# Fitting a minibinder to the sheet of a bacterial lipoprotein

The surface covered by this binder consisted mostly of β-strands, with hydrophobic side chains lying among charged ones. It belonged to an ABC-type transport auxiliary lipoprotein component domain-containing protein from Burkholderiaceae.

Target sequence, possibly a single domain: MRWGTLPCIGLAVLIGACASPATNFYTLDPDPSLSASTSAATNAPTNAPTSSRPIVAVIGPVTIPDVVDRPQIVTRVGDHGVAVNEFDRWAQPLNGDIGRVIAANLGTLLNSQQISVFDATRDPATVWHVRIDVMRFDSVPGRDVTVDVLWAVRPPGKGRVVTGRSVAHETVSGPGFAPLVAAHDRALASVSRDIAAAMQAPPA

Starting minibinder, 70 residues: GHLRLVVTDEEGEELVDTGKPMLLTAYVDGQEVTASVLALHANDRFYRFLVEYEVDGEDDFRFVKVPRNQ

Backbone model:
């Protein structure tokens, strides 16, 4: 009359562990062209004025636009849009990495090993102080980057603050994030040249 | 210390070709100080002041970003 139903077979679904997309982490680095330029300059004639001491400087905290103040690399999309890239990230906070690279660049440009980042323990009367406010840090993969920076430098001993604005626009040399980051390295090198020039200029 | 800049109509006017220094009221960890404006940049969203001030005998200078009134 009735016939039995088959018992439900316990199903162990083996969902193959799909490898999640790898997350790529990027750092800013000093642009190699700075070392080439500095090497040429260090071969200059010996009649240059003798400096009595190396330049000592502290790079203050770097402020950046809120839209890029995140681990994910942010890129421009169209006229008004951005993409927050979940799988391509800064390896460290962007503001700190910008500061580190500018300090390294100034060390190369000024021939100094005493350029530090955010060192509140230094006597302000003995060092240069550099303040950096990044107004734009725009990234367009495969196309270009724009970095727009307000900066201020104060000589040791409460000298007159010198201010400036540097706008750097660099082409991106290929697809993906590595060439994009390399373009930012060149942009920051350009900004660093302007800051170094202000630190080497005669007092007004 | 945390810096908070207060801009007012009477004391927060932009440095212009009048030759007068621009002075602003600022708060550093709740302490009111007078800040001198060394430079100003503005766009449609923000003022950016480069200010100089003294707290407890120590001089400092920094950029301060202030949203613009609409």
């Amino acid at each position: 009359m009735r016939w039995g139903t088959l018992p439900c077979i316990g199903l162990a679904v083996l969902i193959g562990a799909c490898a999640s997309p790898a997350t790529n982490f990027y750092t800013l680095d000093p642009d190699p062209s700075l070392s080439a330029s500095t090497s040429a300059a260090t071969n200059a004639p010996t009649n240059a004025p003798t400096s009595s001491r190396p330049i000592v400087a502290v790079i203050g905290p770097v402020t950046i636009p809120d839209v890029v103040d995140r681990p994910q690399i942010v890129t421009r999309v169209g006229d008004h849009g951005v993409a927050v890239n979940e799988f391509d990230r800064w390896a460290q906070p962007l503001n700190g990495d910008i500061g580190r690279v500018i300090a390294a660049n100034l060390g190369t440009l000024l021939n100094s090993q005493q350029i530090s980042v955010f060192d509140a323990t230094r006597d302000p009367a003995t060092v240069w102080h550099v303040r950096i406010d990044v107004m734009r840090f725009d990234s367009v993969p495969g196309r270009d980057v724009t970095v727009d920076v307000l900066w201020a430098v104060r000589p040791p001993g409460k000298g007159r603050v010198v201010t400036g604005r540097s706008v750097a626009h660099e082409t991106v040399s290929g697809p993906g994030f590595a060439p994009l980051v390399a373009a930012h390295d060149r942009a920051l090198a350009s900004v660093s040249r302007d800051i170094a020039a202000a630190m080497q200029a005669p007092p007004a | 210390g945390h810096l908070r800049l207060v801009v007012t109509d009477e004391e927060g006017e932009e440095l212009v070709d009048t030759g007068k220094p621009m002075l602003l009221t600022a708060y550093v960890d709740g302490q009111e100080v007078t800040a001198s404006v060394l430079a100003l940049h503005a766009n449609d969203r923000f003022y950016r002041f480069l200010v100089e001030y003294e707290v407890d005998g120590e001089d400092d200078f920094r950029f301060v970003k202030v949203p613009r009134n609409q």

The binder met this surface with strands 3, 4 and 5, covering the target's nonpolar Met135, Leu150, Ala152 and Val161 and its charged Arg131, Asp133 and Arg154. Each round tested one swap against the parent sequence, meaning the best design up to that point. All structures and binding outcomes were computed, not measured.

## The strands facing the target

Round 1 considered F63N, which was predicted to worsen binding greatly. Phe63, on binder strand 5, had rested against the target's Arg131, Ile132, Asp133, Leu150, Trp151 and Ala152. With asparagine there, the binder could not be placed reliably. A small polar amide was probably a poor cover for this largely nonpolar patch, and Phe63 stayed.

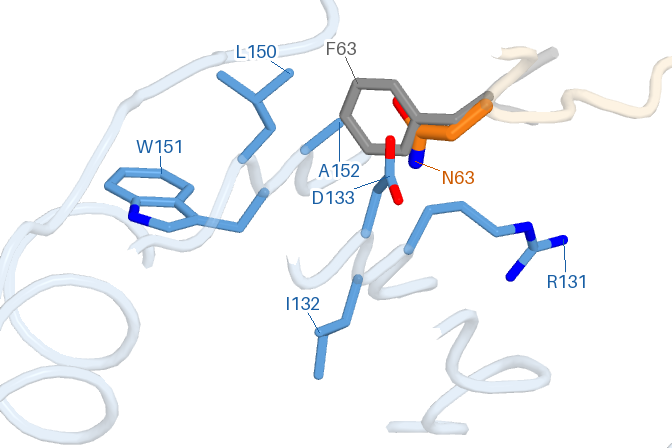
F63N laid onto the parent's pose by target Arg131, Leu150 and Trp151, with the old side chain gray, the new one orange and target residues blue. Only one of the repeated predictions is pictured each time, with dashes for its possible hydrogen bonds; some don't hold up in repeat predictions, and the text doesn't count them.

In round 2 the binder was modified through R48Y, and its predicted affinity rose. Arg48, on binder strand 4, had formed a salt bridge with target Asp133 while touching Met135 and Leu150. Tyrosine gave up the charge pair but lay against the same residues. Its ring may have covered them better than a flexible arginine, and exposed salt bridges often contribute little because water competes for both charges. R48Y entered the parent sequence.

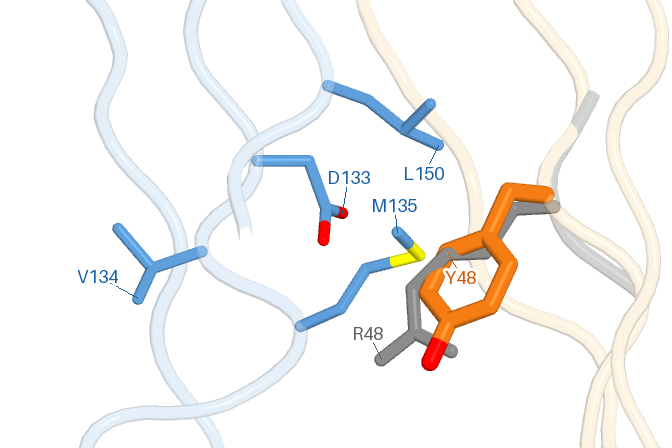
R48Y beside target Asp133, Met135 and Leu150.

In terms of predicted binding, round 3's F61Y made the binder inferior to the parent sequence. Phe61, on binder strand 5, sat among target His129, Arg131, Ala152, Arg154 and Val161, with a backbone hydrogen bond to Arg131. Tyrosine kept all this and added hydrogen bonds to the target backbone at His129, Ala152 and Arg154. Elsewhere, however, binder His41 lost target Met135 and Arg165. Accommodating the hydroxyl and stripping away its water may have cost more than the new bonds returned.

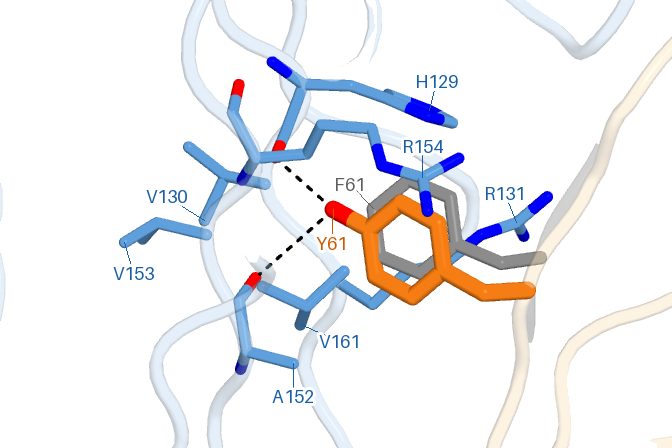
F61Y among target His129, Arg131, Ala152 and Arg154.

Round 4 brought a bulkier side chain to binder strand 3, L38W, which weakened modelled binding. Leucine had leaned on target Val161, whereas tryptophan only grazed Arg160. Binder Tyr48 also lost target Asp133, suggesting that the large ring disturbed the fit nearby. Leu38 was retained.

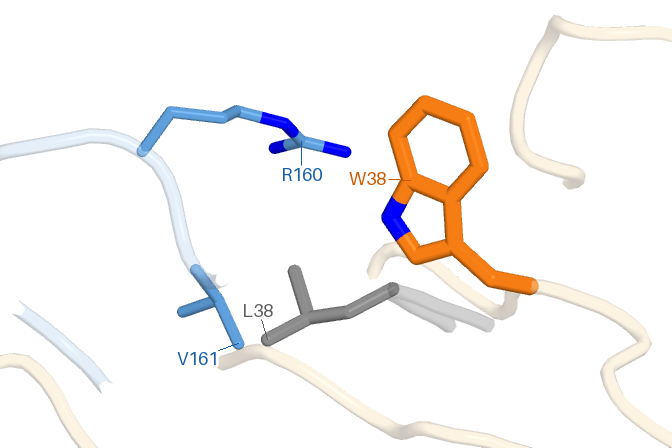
L38W near target Arg160 and Val161.

## Strand 1 and helix 1

Round 5 considered R4S, which tended to leave predicted binding alone. Neither side chain at this position on binder strand 1 made lasting contact with the target. Binder Asp59 stopped resting on target Lys158 at no evident cost, and the swap was not kept.

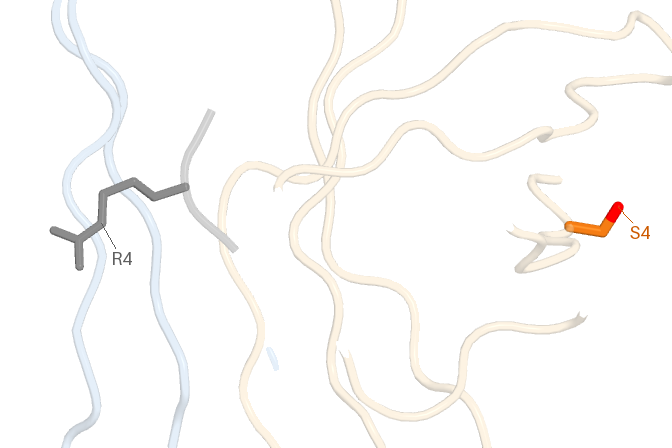
R4S, with the old binder laid onto the new pose and no target residue close enough to draw.

It was through D17R that round 6 changed the binder, and computed affinity rose. Neither residue, on binder helix 1, touched the target steadily. Elsewhere, binder Asp59 gained a backbone hydrogen bond to target Arg154, and binder Leu40 and Arg62 reached target Thr163 and Pro61, respectively, while binder Leu38 and His41 lost contacts. The effect may have been indirect, but the contacts did not settle its cause. D17R was carried forward.

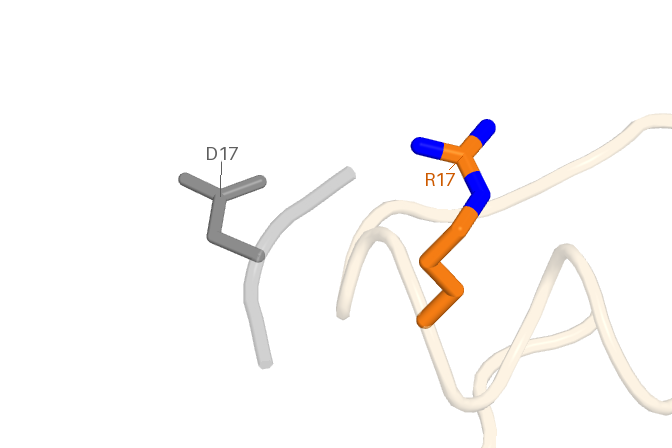
D17R, with the old binder laid onto the new pose and no target residue within drawing range.

## Along strands 4 and 5

For binding the target, round 7's Y48F was predicted to be inferior to the parent sequence. Phenylalanine still covered target Met135 and Leu150 but no longer reached Asp133. Since the swap removed only a hydroxyl, that group probably helped the ring span the boundary between nonpolar and charged surface.

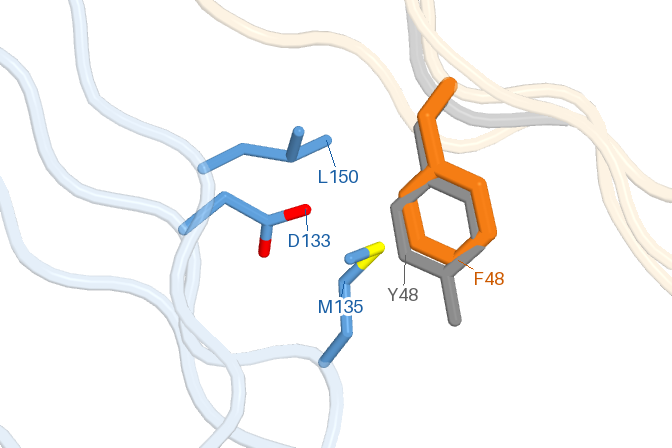
Y48F beside target Asp133, Met135 and Leu150.

Round 8 exchanged a charge for a ring, R62W, and left predicted binding as it was. Binder Arg62 had touched target Pro61 and Phe118 and paired with Asp123, but it also lay near the target's like-charged Arg131. Tryptophan rested on Pro61 and Arg131. Losing both an attraction and a repulsion may have balanced out, and Arg62 stayed.

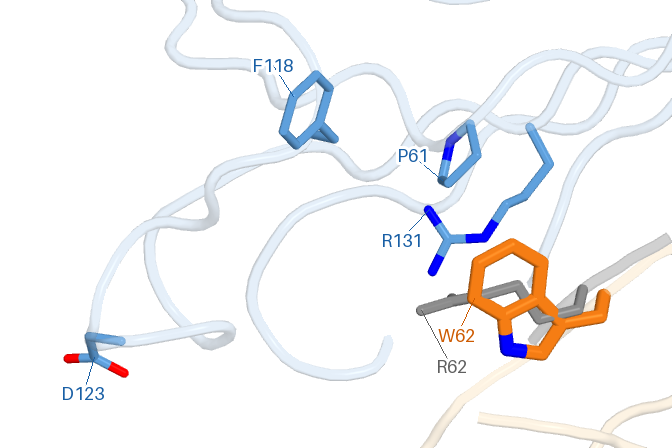
R62W with target Pro61, Phe118, Asp123 and Arg131.

Round 9 considered F61W, which was expected to worsen binding sharply. Tryptophan kept most of phenylalanine's partners but lost target Val161, and the backbone bond from binder Asp59 to target Arg154 disappeared. The double ring was plausibly too large to fit without shifting the strand.

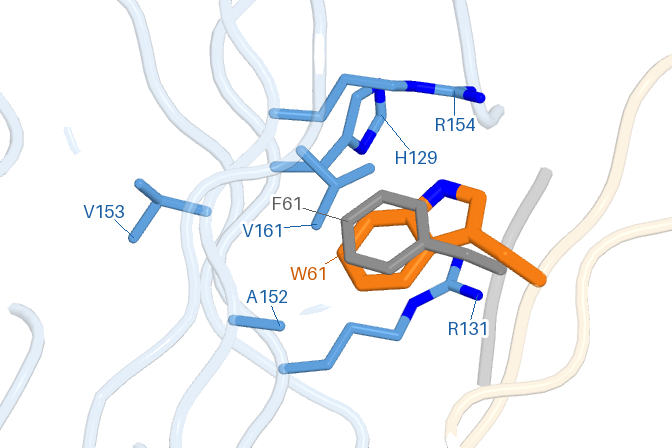
F61W among target His129, Arg131, Arg154 and Val161.

Round 10 altered the binder through F61V, and its modelled affinity fell steeply. Valine preserved the backbone hydrogen bond to target Arg131 but none of the ring's packing. Hydrophobic character was apparently not enough when the side chain was too short to reach.

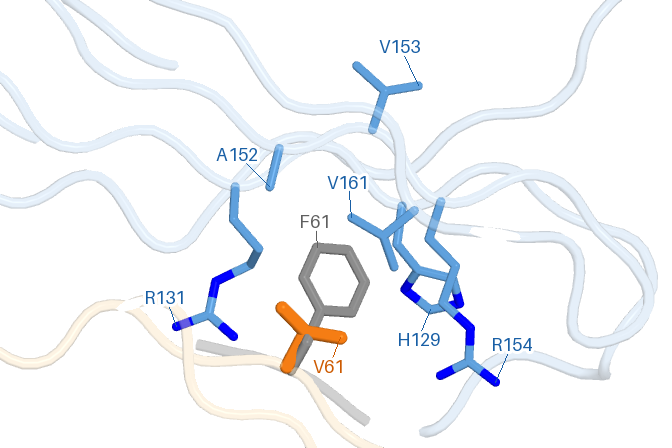
F61V with target Arg131, Ala152 and Val161.

In terms of predicted binding, round 11's F61D left the binder far inferior to the parent sequence. Aspartate formed salt bridges with target Arg131 and Arg154, but both the packing and the backbone bond to Arg131 were lost. Although arginines bordered this site, it seemed to call for nonpolar contact more than for an opposite charge.

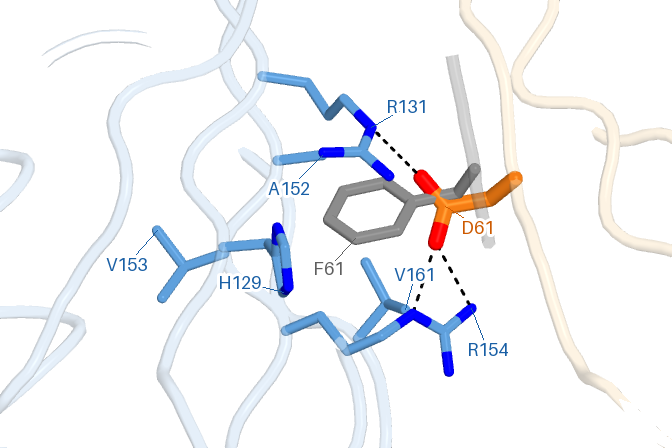
F61D near target Arg131 and Arg154.

Round 12 tried an aliphatic replacement, F61L, which left computed binding about as it was. Leucine kept the backbone bond to target Arg131 and lay against Arg131 and Val161, while binder Leu50 picked up target Ala152. Reaching farther than valine, it apparently filled enough of the site to make an aromatic ring optional. The parent sequence kept Phe61.

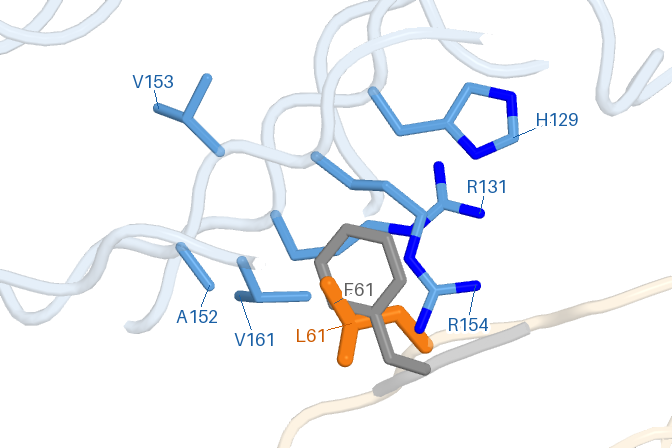
F61L with target Arg131, Ala152 and Val161.

Round 13 considered Y48M, which tended to worsen predicted binding. Methionine touched only target Leu150, giving up Asp133 and Met135. A narrow, flexible chain presumably could not cover the surface that the tyrosine ring had spanned.

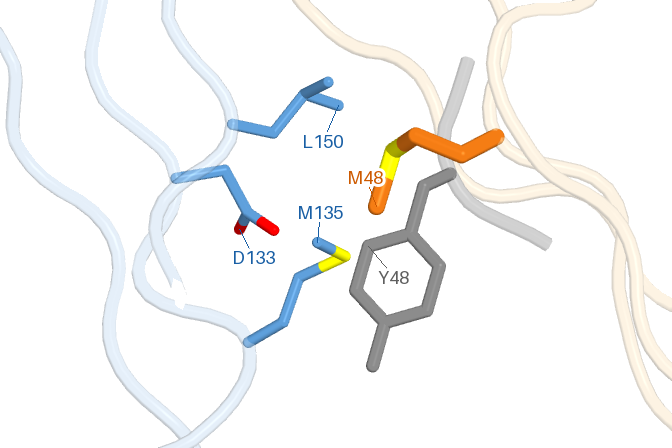
Y48M beside target Asp133, Met135 and Leu150.

## Across strands 3 and 5

It was through L40I that round 14 modified the binder, and predicted affinity held steady. Leu40, on binder strand 3, had touched target Thr163, whereas isoleucine found no stable partner. Binder Leu38 and His41 regained contacts as Asp59 and Arg62 lost some, perhaps an even trade. Leu40 remained.

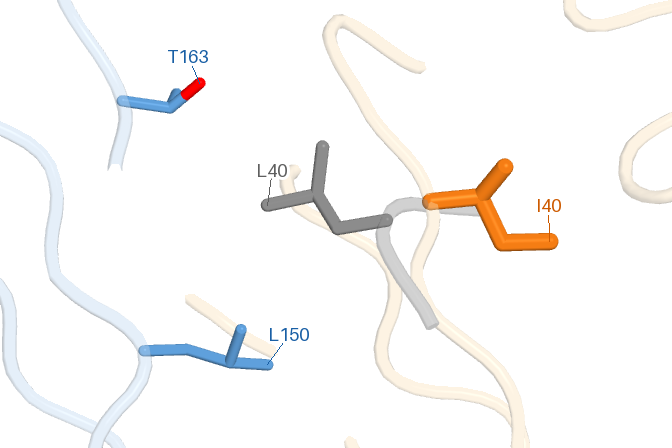
L40I near target Leu150 and Thr163.

For binding the target, round 15's H41V was computed to be on par with the parent sequence. Histidine had rested on target Met135, and valine reached both Met135 and Leu150. This strand 3 position seemed to accept either side chain, and the swap was not adopted.

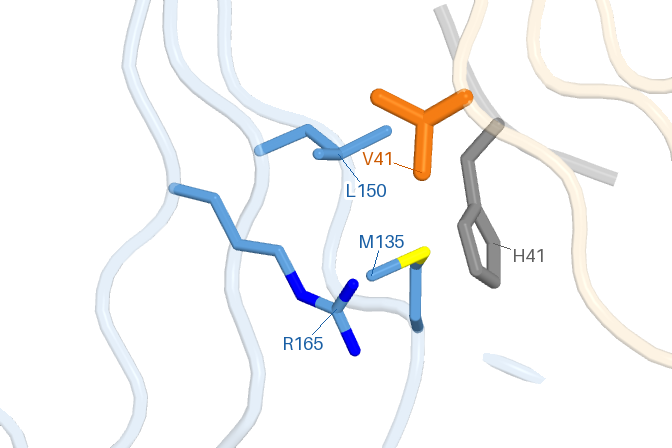
H41V with target Met135, Leu150 and Arg165.

Round 16 exchanged a ring for a branched chain, F63I, which greatly strengthened predicted binding. Isoleucine retained target Arg131, Asp133, Leu150, Trp151 and Ala152, losing only Ile132. Binder His41 also gained target Leu150, and binder Leu50 gained target Val161. A more compact hydrophobic group may have let the neighboring strands settle closer, though the contacts alone did not explain so large a gain. F63I joined the parent sequence.

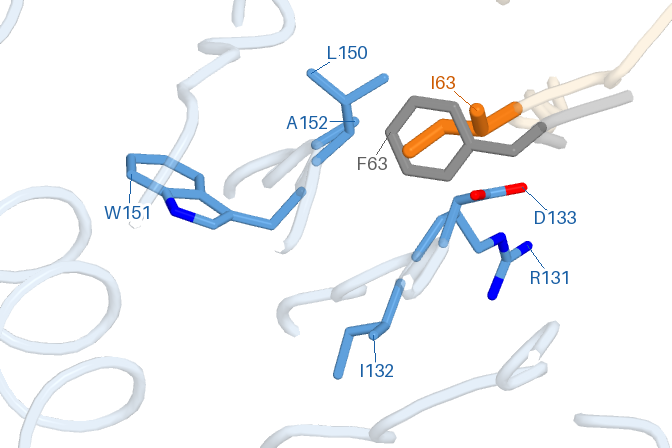
F63I against target Arg131, Asp133, Leu150, Trp151 and Ala152.

Round 17 considered E32R, which left modelled binding essentially alone. Neither residue, on binder strand 3, held any contact with the target. Unlike D17R, this charge reversal brought no benefit, so added positive charge did not seem to be a general recipe. Glu32 stayed.

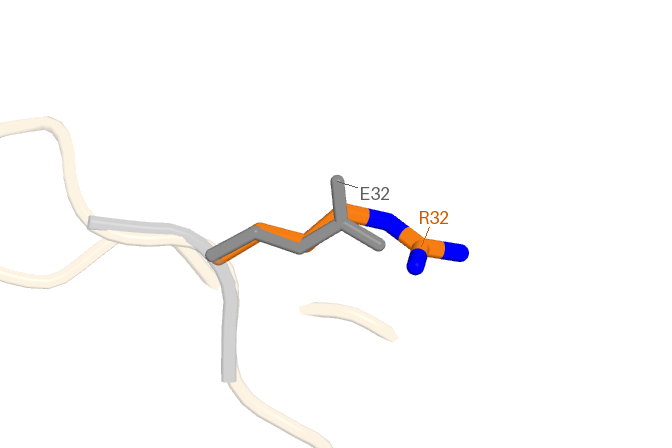
E32R, with no target residue near enough to draw.

Round 18 modified the binder through F61Y again, now alongside Ile63, and predicted affinity fell sharply. Tyrosine once more kept the ring's contacts and bonded to the target backbone at His129, Ala152 and Arg154. No lost contact explained the drop, though the cost of burying a hydroxyl would fit both attempts. The swap was dropped.

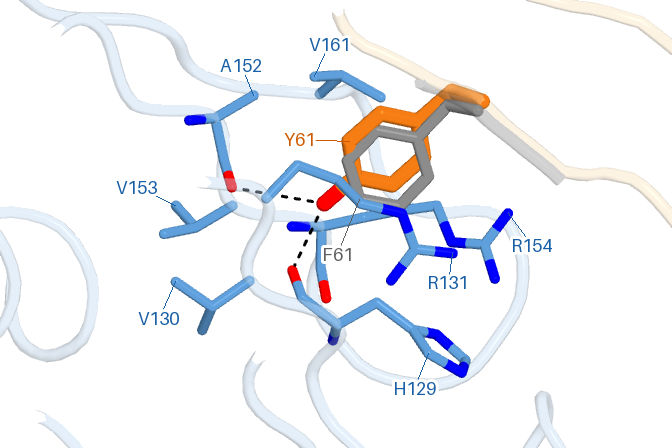
F61Y in the Ile63 binder, among target His129, Arg131, Ala152 and Arg154.

## The whole interface

The best design carried D17R, R48Y and F63I. It was predicted to bind far better than the starting design, and its interface was modelled with confidence.

Final sequence: GHLRLVVTDEEGEELVRTGKPMLLTAYVDGQEVTASVLALHANDRFYYFLVEYEVDGEDDFRIVKVPRNQ

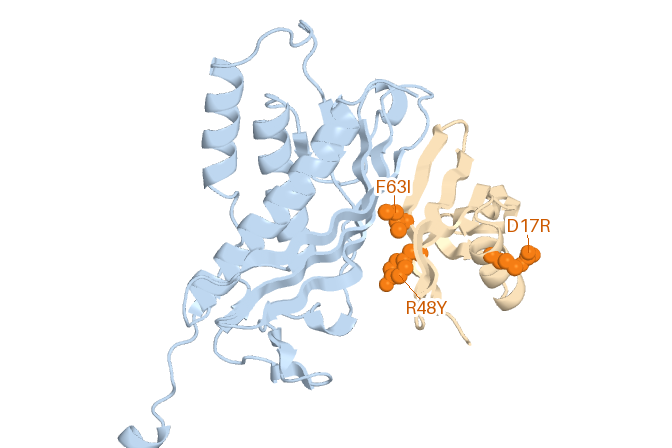
The final complex, with the target pale blue, the binder pale orange and the side chains changed by D17R, R48Y and F63I as orange spheres.

The predictions favored an interface carried by binder positions 48, 61 and 63. At 63 they preferred compact, hydrophobic isoleucine to phenylalanine and strongly disfavored polar asparagine. At 61 they favored phenylalanine or leucine, nonpolar and long enough to reach target Val161, with the backbone bonded to target Arg131. At 48 they favored tyrosine, spanning target Asp133, Met135 and Leu150, over arginine, phenylalanine or methionine.

Arginine at binder position 17 was also favored, for unclear reasons, while positions 4, 32, 40, 41 and 62 tolerated the swaps tried. The choices to avoid were tryptophan at 38 or 61 and a short, charged or hydroxyl-bearing side chain at 61, even when it offered extra hydrogen bonds or salt bridges.